The site on this target, a NifU N-terminal domain-containing protein of the NIF FeS cluster assembly system from Lactobacillaceae, posed a problem of mixed chemistry. Its largely helical surface set glutamates and lysines beside aliphatic and aromatic side chains, so a binder had to cover nonpolar surface without stranding charges away from water.

Target sequence: MGLSKLDNLYRQVILEHATHPHHHGSLDDSEKTIELRNPTCGDVLKVELIMANDKVQKVAFSGTGCTISQASASMMTDEIIGKSKEEIEEMVTIFSEMVMGQEIDDDLLGEAAILEGVAQFPARIKCATLAWKAAYQAVNLEN

Starting antibody Fv: VH: QVQLVQSGAEVKKPGASVKVSCKAFGYTKTVFQIHWVRQAPGQGLEWVGWISLYSDKTNYAQKFQGRVTMTRDTSISTAYMELSRLRSDDTAVYYCARFQAPFMFFGIWGQGTMVTVSS VL: DIQMTQSPSSVSASVGDRVTIACRASESIDNDLNWYQQRPGKAPQLLIYAASVLHSGVPSRFSGSGSGTDFTLTINSLQPEDFATYYCQQYEGGRATFGGGTKLEIK

Here is the predicted structure of the unmutated complex.
Amino acid sequence: MGLSKLDNLYRQVILEHATHPHHHGSLDDSEKTIELRNPTCGDVLKVELIMANDKVQKVAFSGTGCTISQASASMMTDEIIGKSKEEIEEMVTIFSEMVMGQEIDDDLLGEAAILEGVAQFPARIKCATLAWKAAYQAVNLEN
Amino acid sequence: QVQLVQSGAEVKKPGASVKVSCKAFGYTKTVFQIHWVRQAPGQGLEWVGWISLYSDKTNYAQKFQGRVTMTRDTSISTAYMELSRLRSDDTAVYYCARFQAPFMFFGIWGQGTMVTVSS
Amino acid sequence: DIQMTQSPSSVSASVGDRVTIACRASESIDNDLNWYQQRPGKAPQLLIYAASVLHSGVPSRFSGSGSGTDFTLTINSLQPEDFATYYCQQYEGGRATFGGGTKLEIK
Repeated sequence: MGLSKLDNLYRQVILEHATHPHHHGSLDDSEKTIELRNPTCGDVLKVELIMANDKVQKVAFSGTGCTISQASASMMTDEIIGKSKEEIEEMVTIFSEMVMGQEIDDDLLGEAAILEGVAQFPARIKCATLAWKAAYQAVNLEN
Repeated sequence: QVQLVQSGAEVKKPGASVKVSCKAFGYTKTVFQIHWVRQAPGQGLEWVGWISLYSDKTNYAQKFQGRVTMTRDTSISTAYMELSRLRSDDTAVYYCARFQAPFMFFGIWGQGTMVTVSS
Repeated sequence: DIQMTQSPSSVSASVGDRVTIACRASESIDNDLNWYQQRPGKAPQLLIYAASVLHSGVPSRFSGSGSGTDFTLTINSLQPEDFATYYCQQYEGGRATFGGGTKLEIK
């Protein structure tokens, strides 16, 4: 009941990211660490960053969550490597607007744009944004 | 970074209309919604409504429904708020602000436009 | 619509004091609560988001706490530049609501 719409969100790329997530684990000597919880769905994600020259040099995520939150975190880590604080803040804004149903320029989000269909499932929006919220907070931490 | 610059102060008589502009500068691709918030002298902040710069969709506070119209000109990254049938209690500073997901906050504010309604 | 009630409406304090300002929502808003500072004659500025996260550039003497319906803003070691009015804000259902404000006056 509603699974056919969710199956569209679980396209092979989404499922691959959820089951074999990119940059999953922890960083030695992490500079910036944020852990966030989504009490509605029980997701818990930790994001760790190392910066060099005001750009993300390394990123990792860990934690537990639903397929959407894990896939979103995996895609987020791919997209923010090499990005500045300001670029990440804008990407987080654009991604969040997309999953809330706003038309956006897909080129700004790379592969993460495939999560556009989350807008059809309001209960999953917080799952999709959790990792991006953590990245936003992490890049704004003082060292 | 994004900056919002508003049109200058206005003096109006009761029954008139006023149209305030809010122009976005900088990285305007991420300016999705412009919200309007007013503040009467010595009073708190009162939300008026918003307009989407992408879809032209609007949402107005119930108090202003029927008197406020928000429009946009995307070619110059500008939002407008028009308030009609002005009353003396519409005297206020009118701010525009950039709404930002996912935290649903107003991170960038215009400088404000004083609208004075007096006979 | 969700109502936001701030208290107190004003407070007088001395430099170096600790000040606490409260904000209450009429319904649970989880941690979706933001705080703004407005200095006289200026536009509001974002201070805290997600109930407790300091916006970039905000001094560490500011802190926020709470979830659900009850939230607080705390200023430790009050400084002269903290003389301002403080507002809480929530957003739900396409509508924003501000608290009534708390004016902080320096003795």

All structures were computed, and each reported effect rested on a model's assessment of the predicted interface rather than on measurement. Residues were numbered sequentially along each chain, not by an antibody scheme. Each trial was built on and compared with the incumbent, the best design up to that point.

Trial 1, heavy Y27W+P102L, strengthened predicted binding and became the incumbent. Heavy P102 had rested against target V92, S96 and K133; leucine kept these neighbours and also reached T129, W132 and Y136. Heavy W27 lost the tyrosine's contact with target E90, and nearby loop contacts shifted. Leucine plausibly filled the space between the target helices better, although the two mutations were not tested separately.

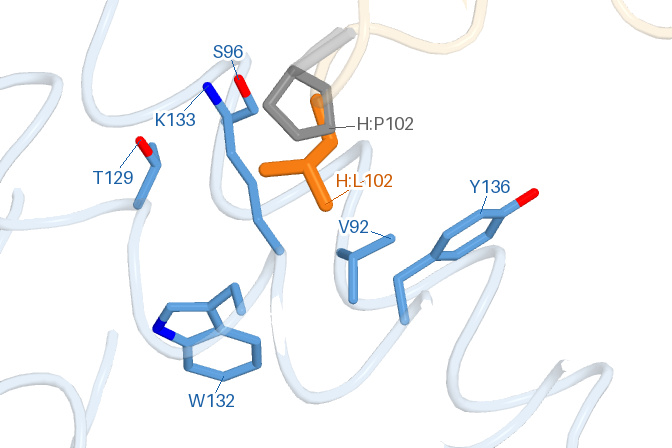
Heavy P102L is shown with the old side chain in gray, the new in orange, and target V92, S96, T129, W132, K133 and Y136 in blue. These views use one predicted model apiece and draw its polar contacts as dashes; the text counts only contacts that most of the models share.

In trial 2, heavy W27Y+L53P made predicted binding stronger, and both mutations were carried forward. The restored tyrosine only grazed target E86 and E90, and heavy position 53 had no lasting contact as either residue. Elsewhere, heavy K29 gained a backbone hydrogen bond to target E90, while light D32 lost its salt bridge to target K126. Proline may have reshaped its loop, but its share of the gain was unresolved.

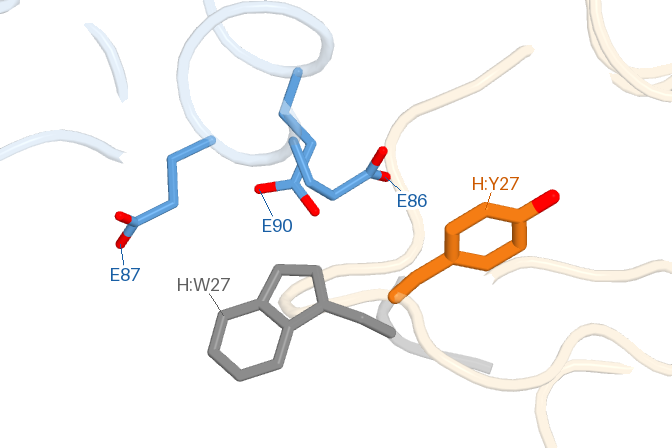
Heavy W27Y is shown with target E86, E87 and E90.

Light N31D, in trial 3, left predicted binding essentially unchanged, and the incumbent stood. Neither side chain engaged the target steadily, so the added charge probably remained in water.

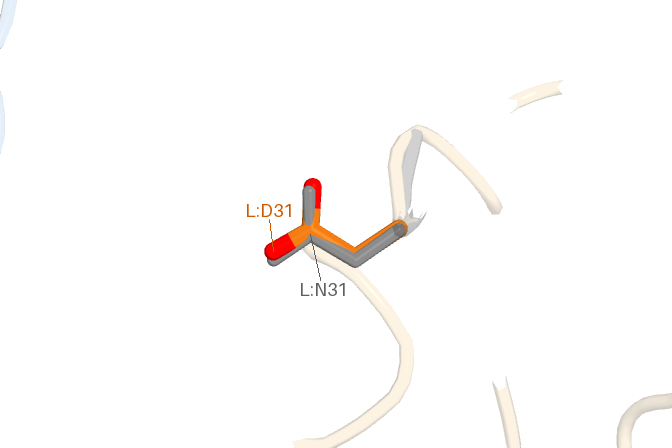
Light N31D is shown, with no target residue near enough to draw.

Trial 4 introduced heavy F105M, and predicted binding was far weaker. Both side chains lay against target Y136, but the variant lost the heavy R98 salt bridge to target E86 and the heavy A101 backbone hydrogen bond to target S96. The rigid ring may have braced CDR-H3 in a way that flexible methionine could not.

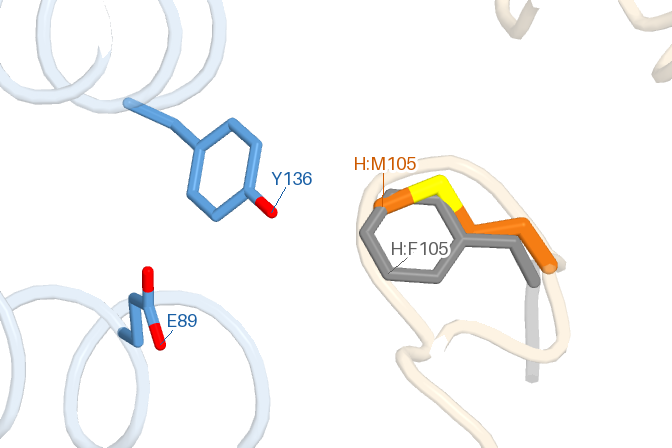
Heavy F105M is shown with target E89 and Y136.

With heavy F32Y+R98L in trial 5, predicted binding held level, and neither mutation was kept. Heavy Y32 still touched target E90 and T93 but no longer E89, and leucine removed the salt bridge to target E86. New hydrogen bonds from heavy Q100 to target T93 and the E89 backbone may have compensated, or the salt bridge may have contributed little.

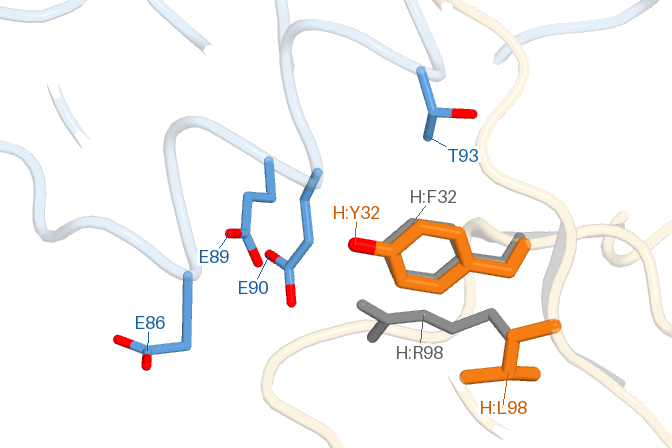
Heavy F32Y+R98L is shown with target E86, E89, E90 and T93.

Trial 6, heavy F103L + light D30R, weakened predicted binding sharply. In the incumbent, heavy F103 lay against target K133 and Y136, and light D30 paired with target K126. The variant could not be placed reliably, leaving its contacts unknown. Loss of aromatic packing and repulsion between arginine and lysine were both plausible causes.

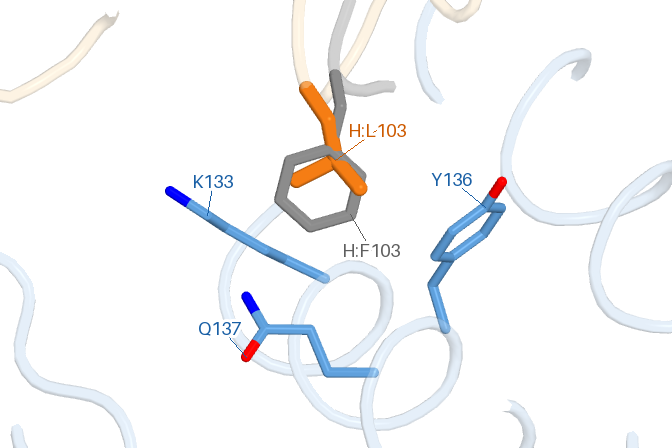
Heavy F103L is shown with target K133, Y136 and Q137.

Heavy Q100N+A101S, in trial 7, made no appreciable difference to predicted binding and was not retained. Heavy N100 hydrogen-bonded to target E89, where glutamine had simply packed. Heavy S101 preserved the backbone hydrogen bonds to target T93 and S96 and added side-chain bonds to T93 and E97. These additions perhaps only repaid the cost of displacing water.

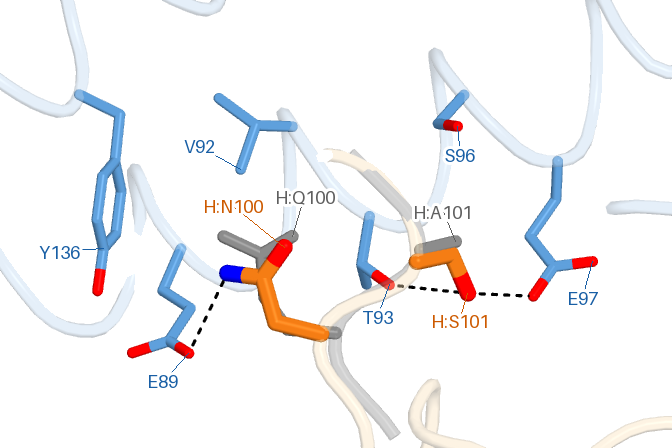
Heavy Q100N+A101S is shown with target E89, T93, S96 and E97.

In trial 8, heavy Q100L+A101S gave much weaker predicted binding. Heavy L100 lay against target T93 and Y136 instead of E89, heavy S101 lacked the backbone hydrogen bonds, and heavy V31 and F32 lost contact with target E90. Because trial 7 shared the serine, the difference between these variants traced to heavy position 100. A polar amide facing target E89 apparently helped keep the loops seated.

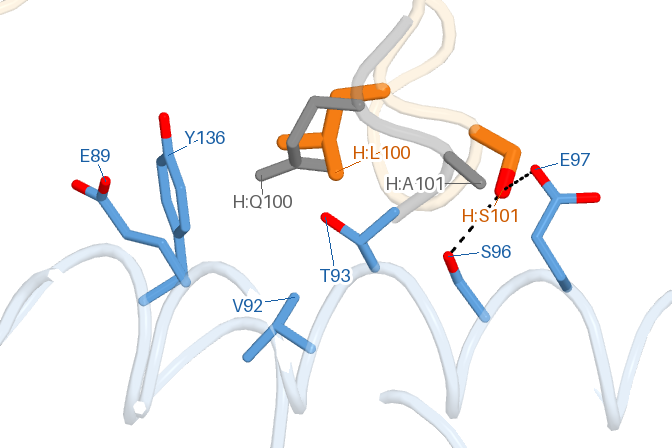
Heavy Q100L+A101S is shown with target E89, T93, S96, E97 and Y136.

Trial 9 tested heavy T28Q+F105L, for which predicted binding was far weaker. Heavy T28 had hydrogen-bonded to target E90 through both backbone and side chain, whereas the longer glutamine merely brushed it. Heavy L105 lost the ring's contact with target Y136, and heavy V31 withdrew from target E90 and I94. Either mutation could have been responsible.

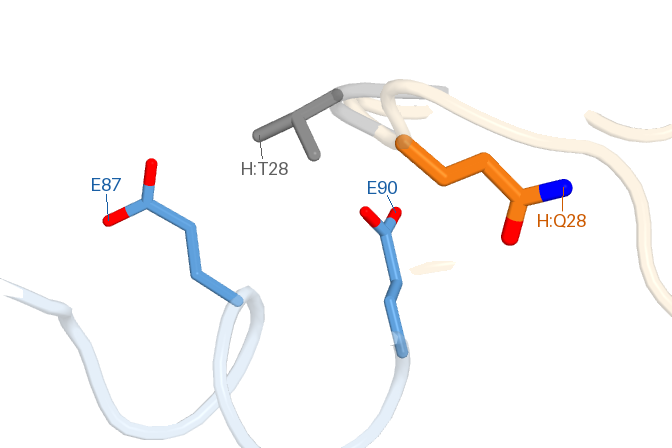
Heavy T28Q is shown with target E87 and E90.

Heavy L102F + light Y49L, in trial 10, greatly weakened predicted binding. Heavy L102 had nestled among target V92, S96, T129, W132 and K133, while light Y49 had covered target Y136 and Q137. No dependable arrangement emerged for the variant. Phenylalanine may have crowded the leucine's site, or the light chain may have needed its aromatic face.

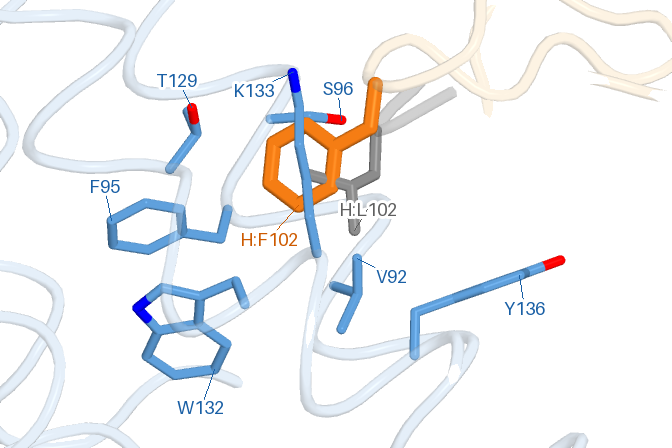
Heavy L102F is shown with target V92, F95, S96, T129, W132, K133 and Y136.

Trial 11 combined heavy A101G+L102Y and yielded much weaker predicted binding. The complex was too uncertain to show whether the backbone bonds from heavy position 101 to target T93 and S96 survived. Glycine could have loosened the loop, and tyrosine could have been too bulky or polar for the space leucine had occupied.

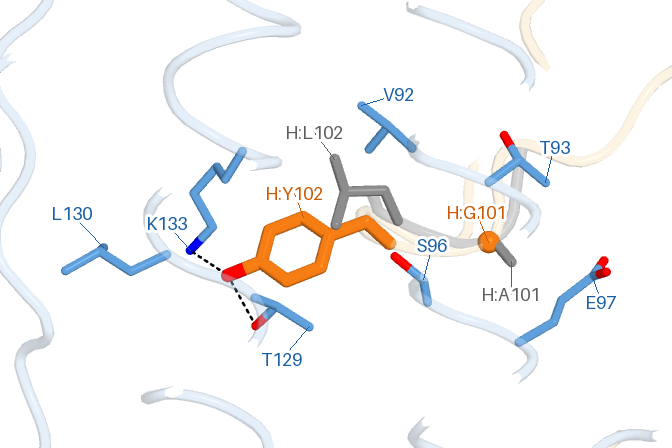
Heavy A101G+L102Y is shown with target V92, T93, S96, E97, T129 and K133.

In trial 12, heavy K29F produced stronger predicted binding and was carried forward. Lysine had touched target L108 and made a backbone hydrogen bond to target E90, whereas phenylalanine had no persistent target contact. Heavy V31 gained contact with target T93, and heavy S55 with target E103, but polar links to target E86, T93 and Q102 were lost. The contacts did not clearly explain the gain; an effect on CDR-H1 shape was possible.

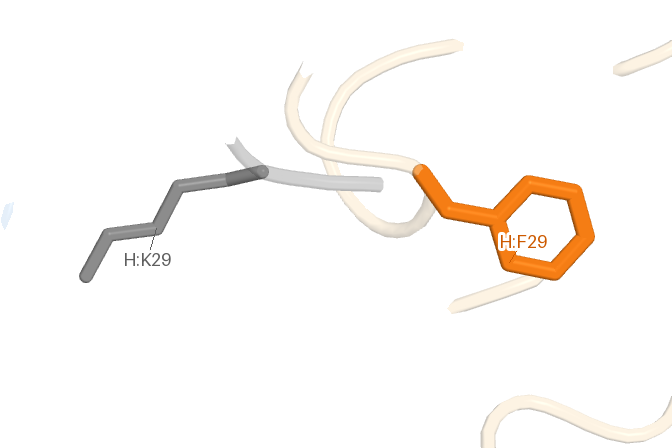
Heavy K29F is shown with the old binder overlaid on the new pose and no target residue near enough to draw.

Trial 13, heavy F32Y+D56G, roughly matched the incumbent in predicted binding and did not replace it. Heavy Y32 retained the packing against target E89, E90 and T93 and added a hydrogen bond to E89. Heavy position 56 had no steady contact before or after. As in trial 7, extra hydrogen bonding came without evident benefit.

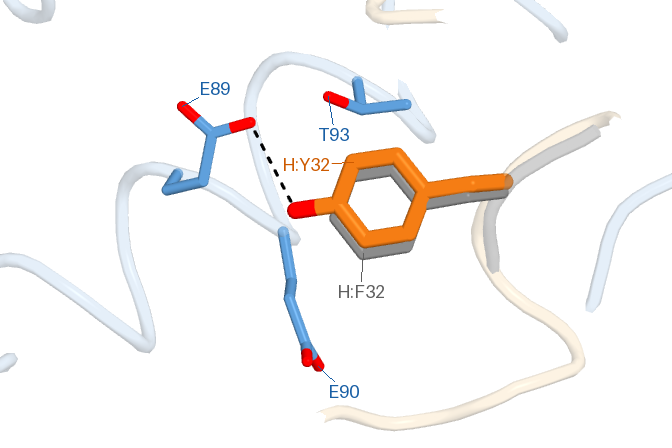
Heavy F32Y is shown with target E89, E90 and T93.

With heavy F103Y + light V53T in trial 14, predicted binding was about the same, and the incumbent remained. Heavy Y103 stayed against target K133 and Y136 while adding hydrogen bonds to target Q137 and the K133 backbone. Light T53 touched target Q137, as the similarly shaped valine had. Preserved shape probably accounted for the tolerance.

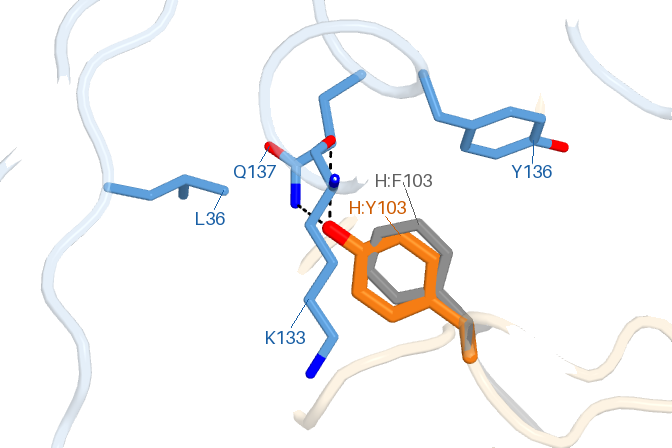
Heavy F103Y is shown with target L36, K133, Y136 and Q137.

Heavy Q33H+L102R, in trial 15, left predicted binding far weaker. Heavy Q33 had hydrogen-bonded to target E97, and the variant gave no trustworthy geometry for comparison. Histidine may have failed to keep that bond, while arginine would have brought a long, positively charged side chain into a partly nonpolar site beside target K133.

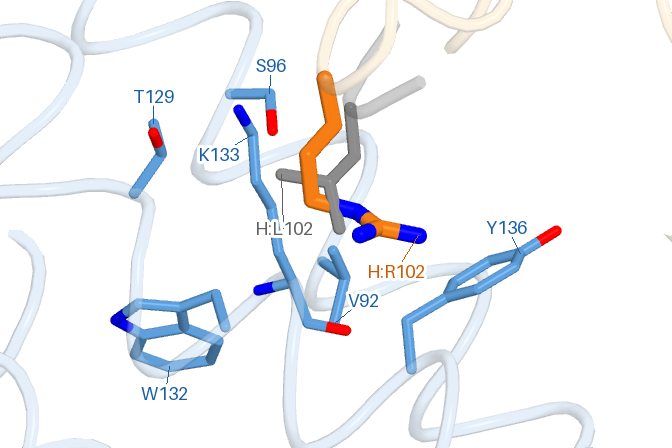
Heavy L102R is shown with target V92, S96, T129, W132, K133 and Y136.

Trial 16, heavy T28S, was neutral for predicted binding and was not adopted. Serine reproduced threonine's backbone and side-chain hydrogen bonds to target E90, suggesting that the methyl group was dispensable.

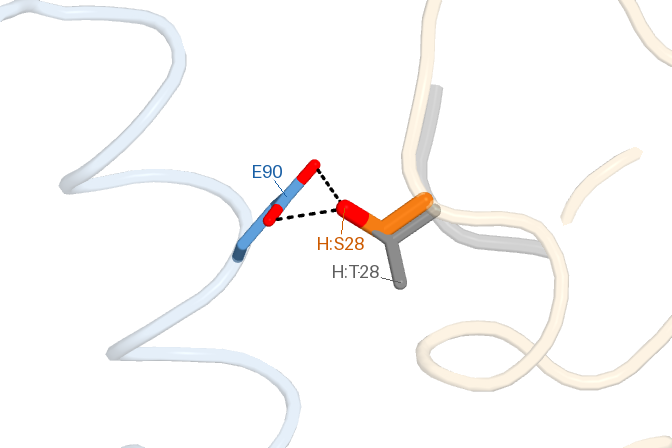
Heavy T28S is shown with target E90.

The best design overall came from trial 12. It differed from the start by heavy K29F+L53P+P102L, and its predicted binding was far stronger, with a confidently modelled interface.

Final sequence: VH: QVQLVQSGAEVKKPGASVKVSCKAFGYTFTVFQIHWVRQAPGQGLEWVGWISPYSDKTNYAQKFQGRVTMTRDTSISTAYMELSRLRSDDTAVYYCARFQALFMFFGIWGQGTMVTVSS VL: DIQMTQSPSSVSASVGDRVTIACRASESIDNDLNWYQQRPGKAPQLLIYAASVLHSGVPSRFSGSGSGTDFTLTINSLQPEDFATYYCQQYEGGRATFGGGTKLEIK

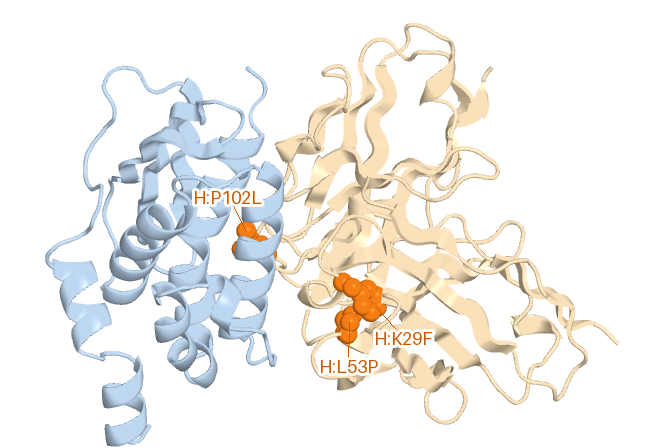
The whole final complex is shown with the target in pale blue, the binder in pale orange, and side chains that differ from the start as orange spheres.

Taken together, the predictions favored an interface centred on CDR-H3. Leucine at heavy 102 sat among target V92, S96, T129, W132 and K133, with an aromatic ring at heavy 103 against target K133 and Y136. Beside them, the models favored an amide at heavy 100 facing target E89, and alanine or serine at heavy 101 with its backbone bonded to target S96. Around this core lay a short hydroxyl side chain at heavy 28 for target E90, an aromatic at heavy 32 over target E89, E90 and T93, and heavy Q33 at target E97. Light Y49 covered target Y136 and Q137, and light D30 and D32 paired with target K126. Phenylalanine was preferred at heavy 29 and 105, although neither steadily touched the target in the final model.

The predictions disfavored methionine at heavy 105 and, alongside heavy S101, leucine at heavy 100. On the less certain evidence of paired mutations, they also argued against aromatic residues or arginine at heavy 102, removal of the rings at heavy 103 or light 49, glutamine at heavy 28, and a positive charge at light 30. Adding hydrogen bonds where side chains already fitted brought no predicted gain.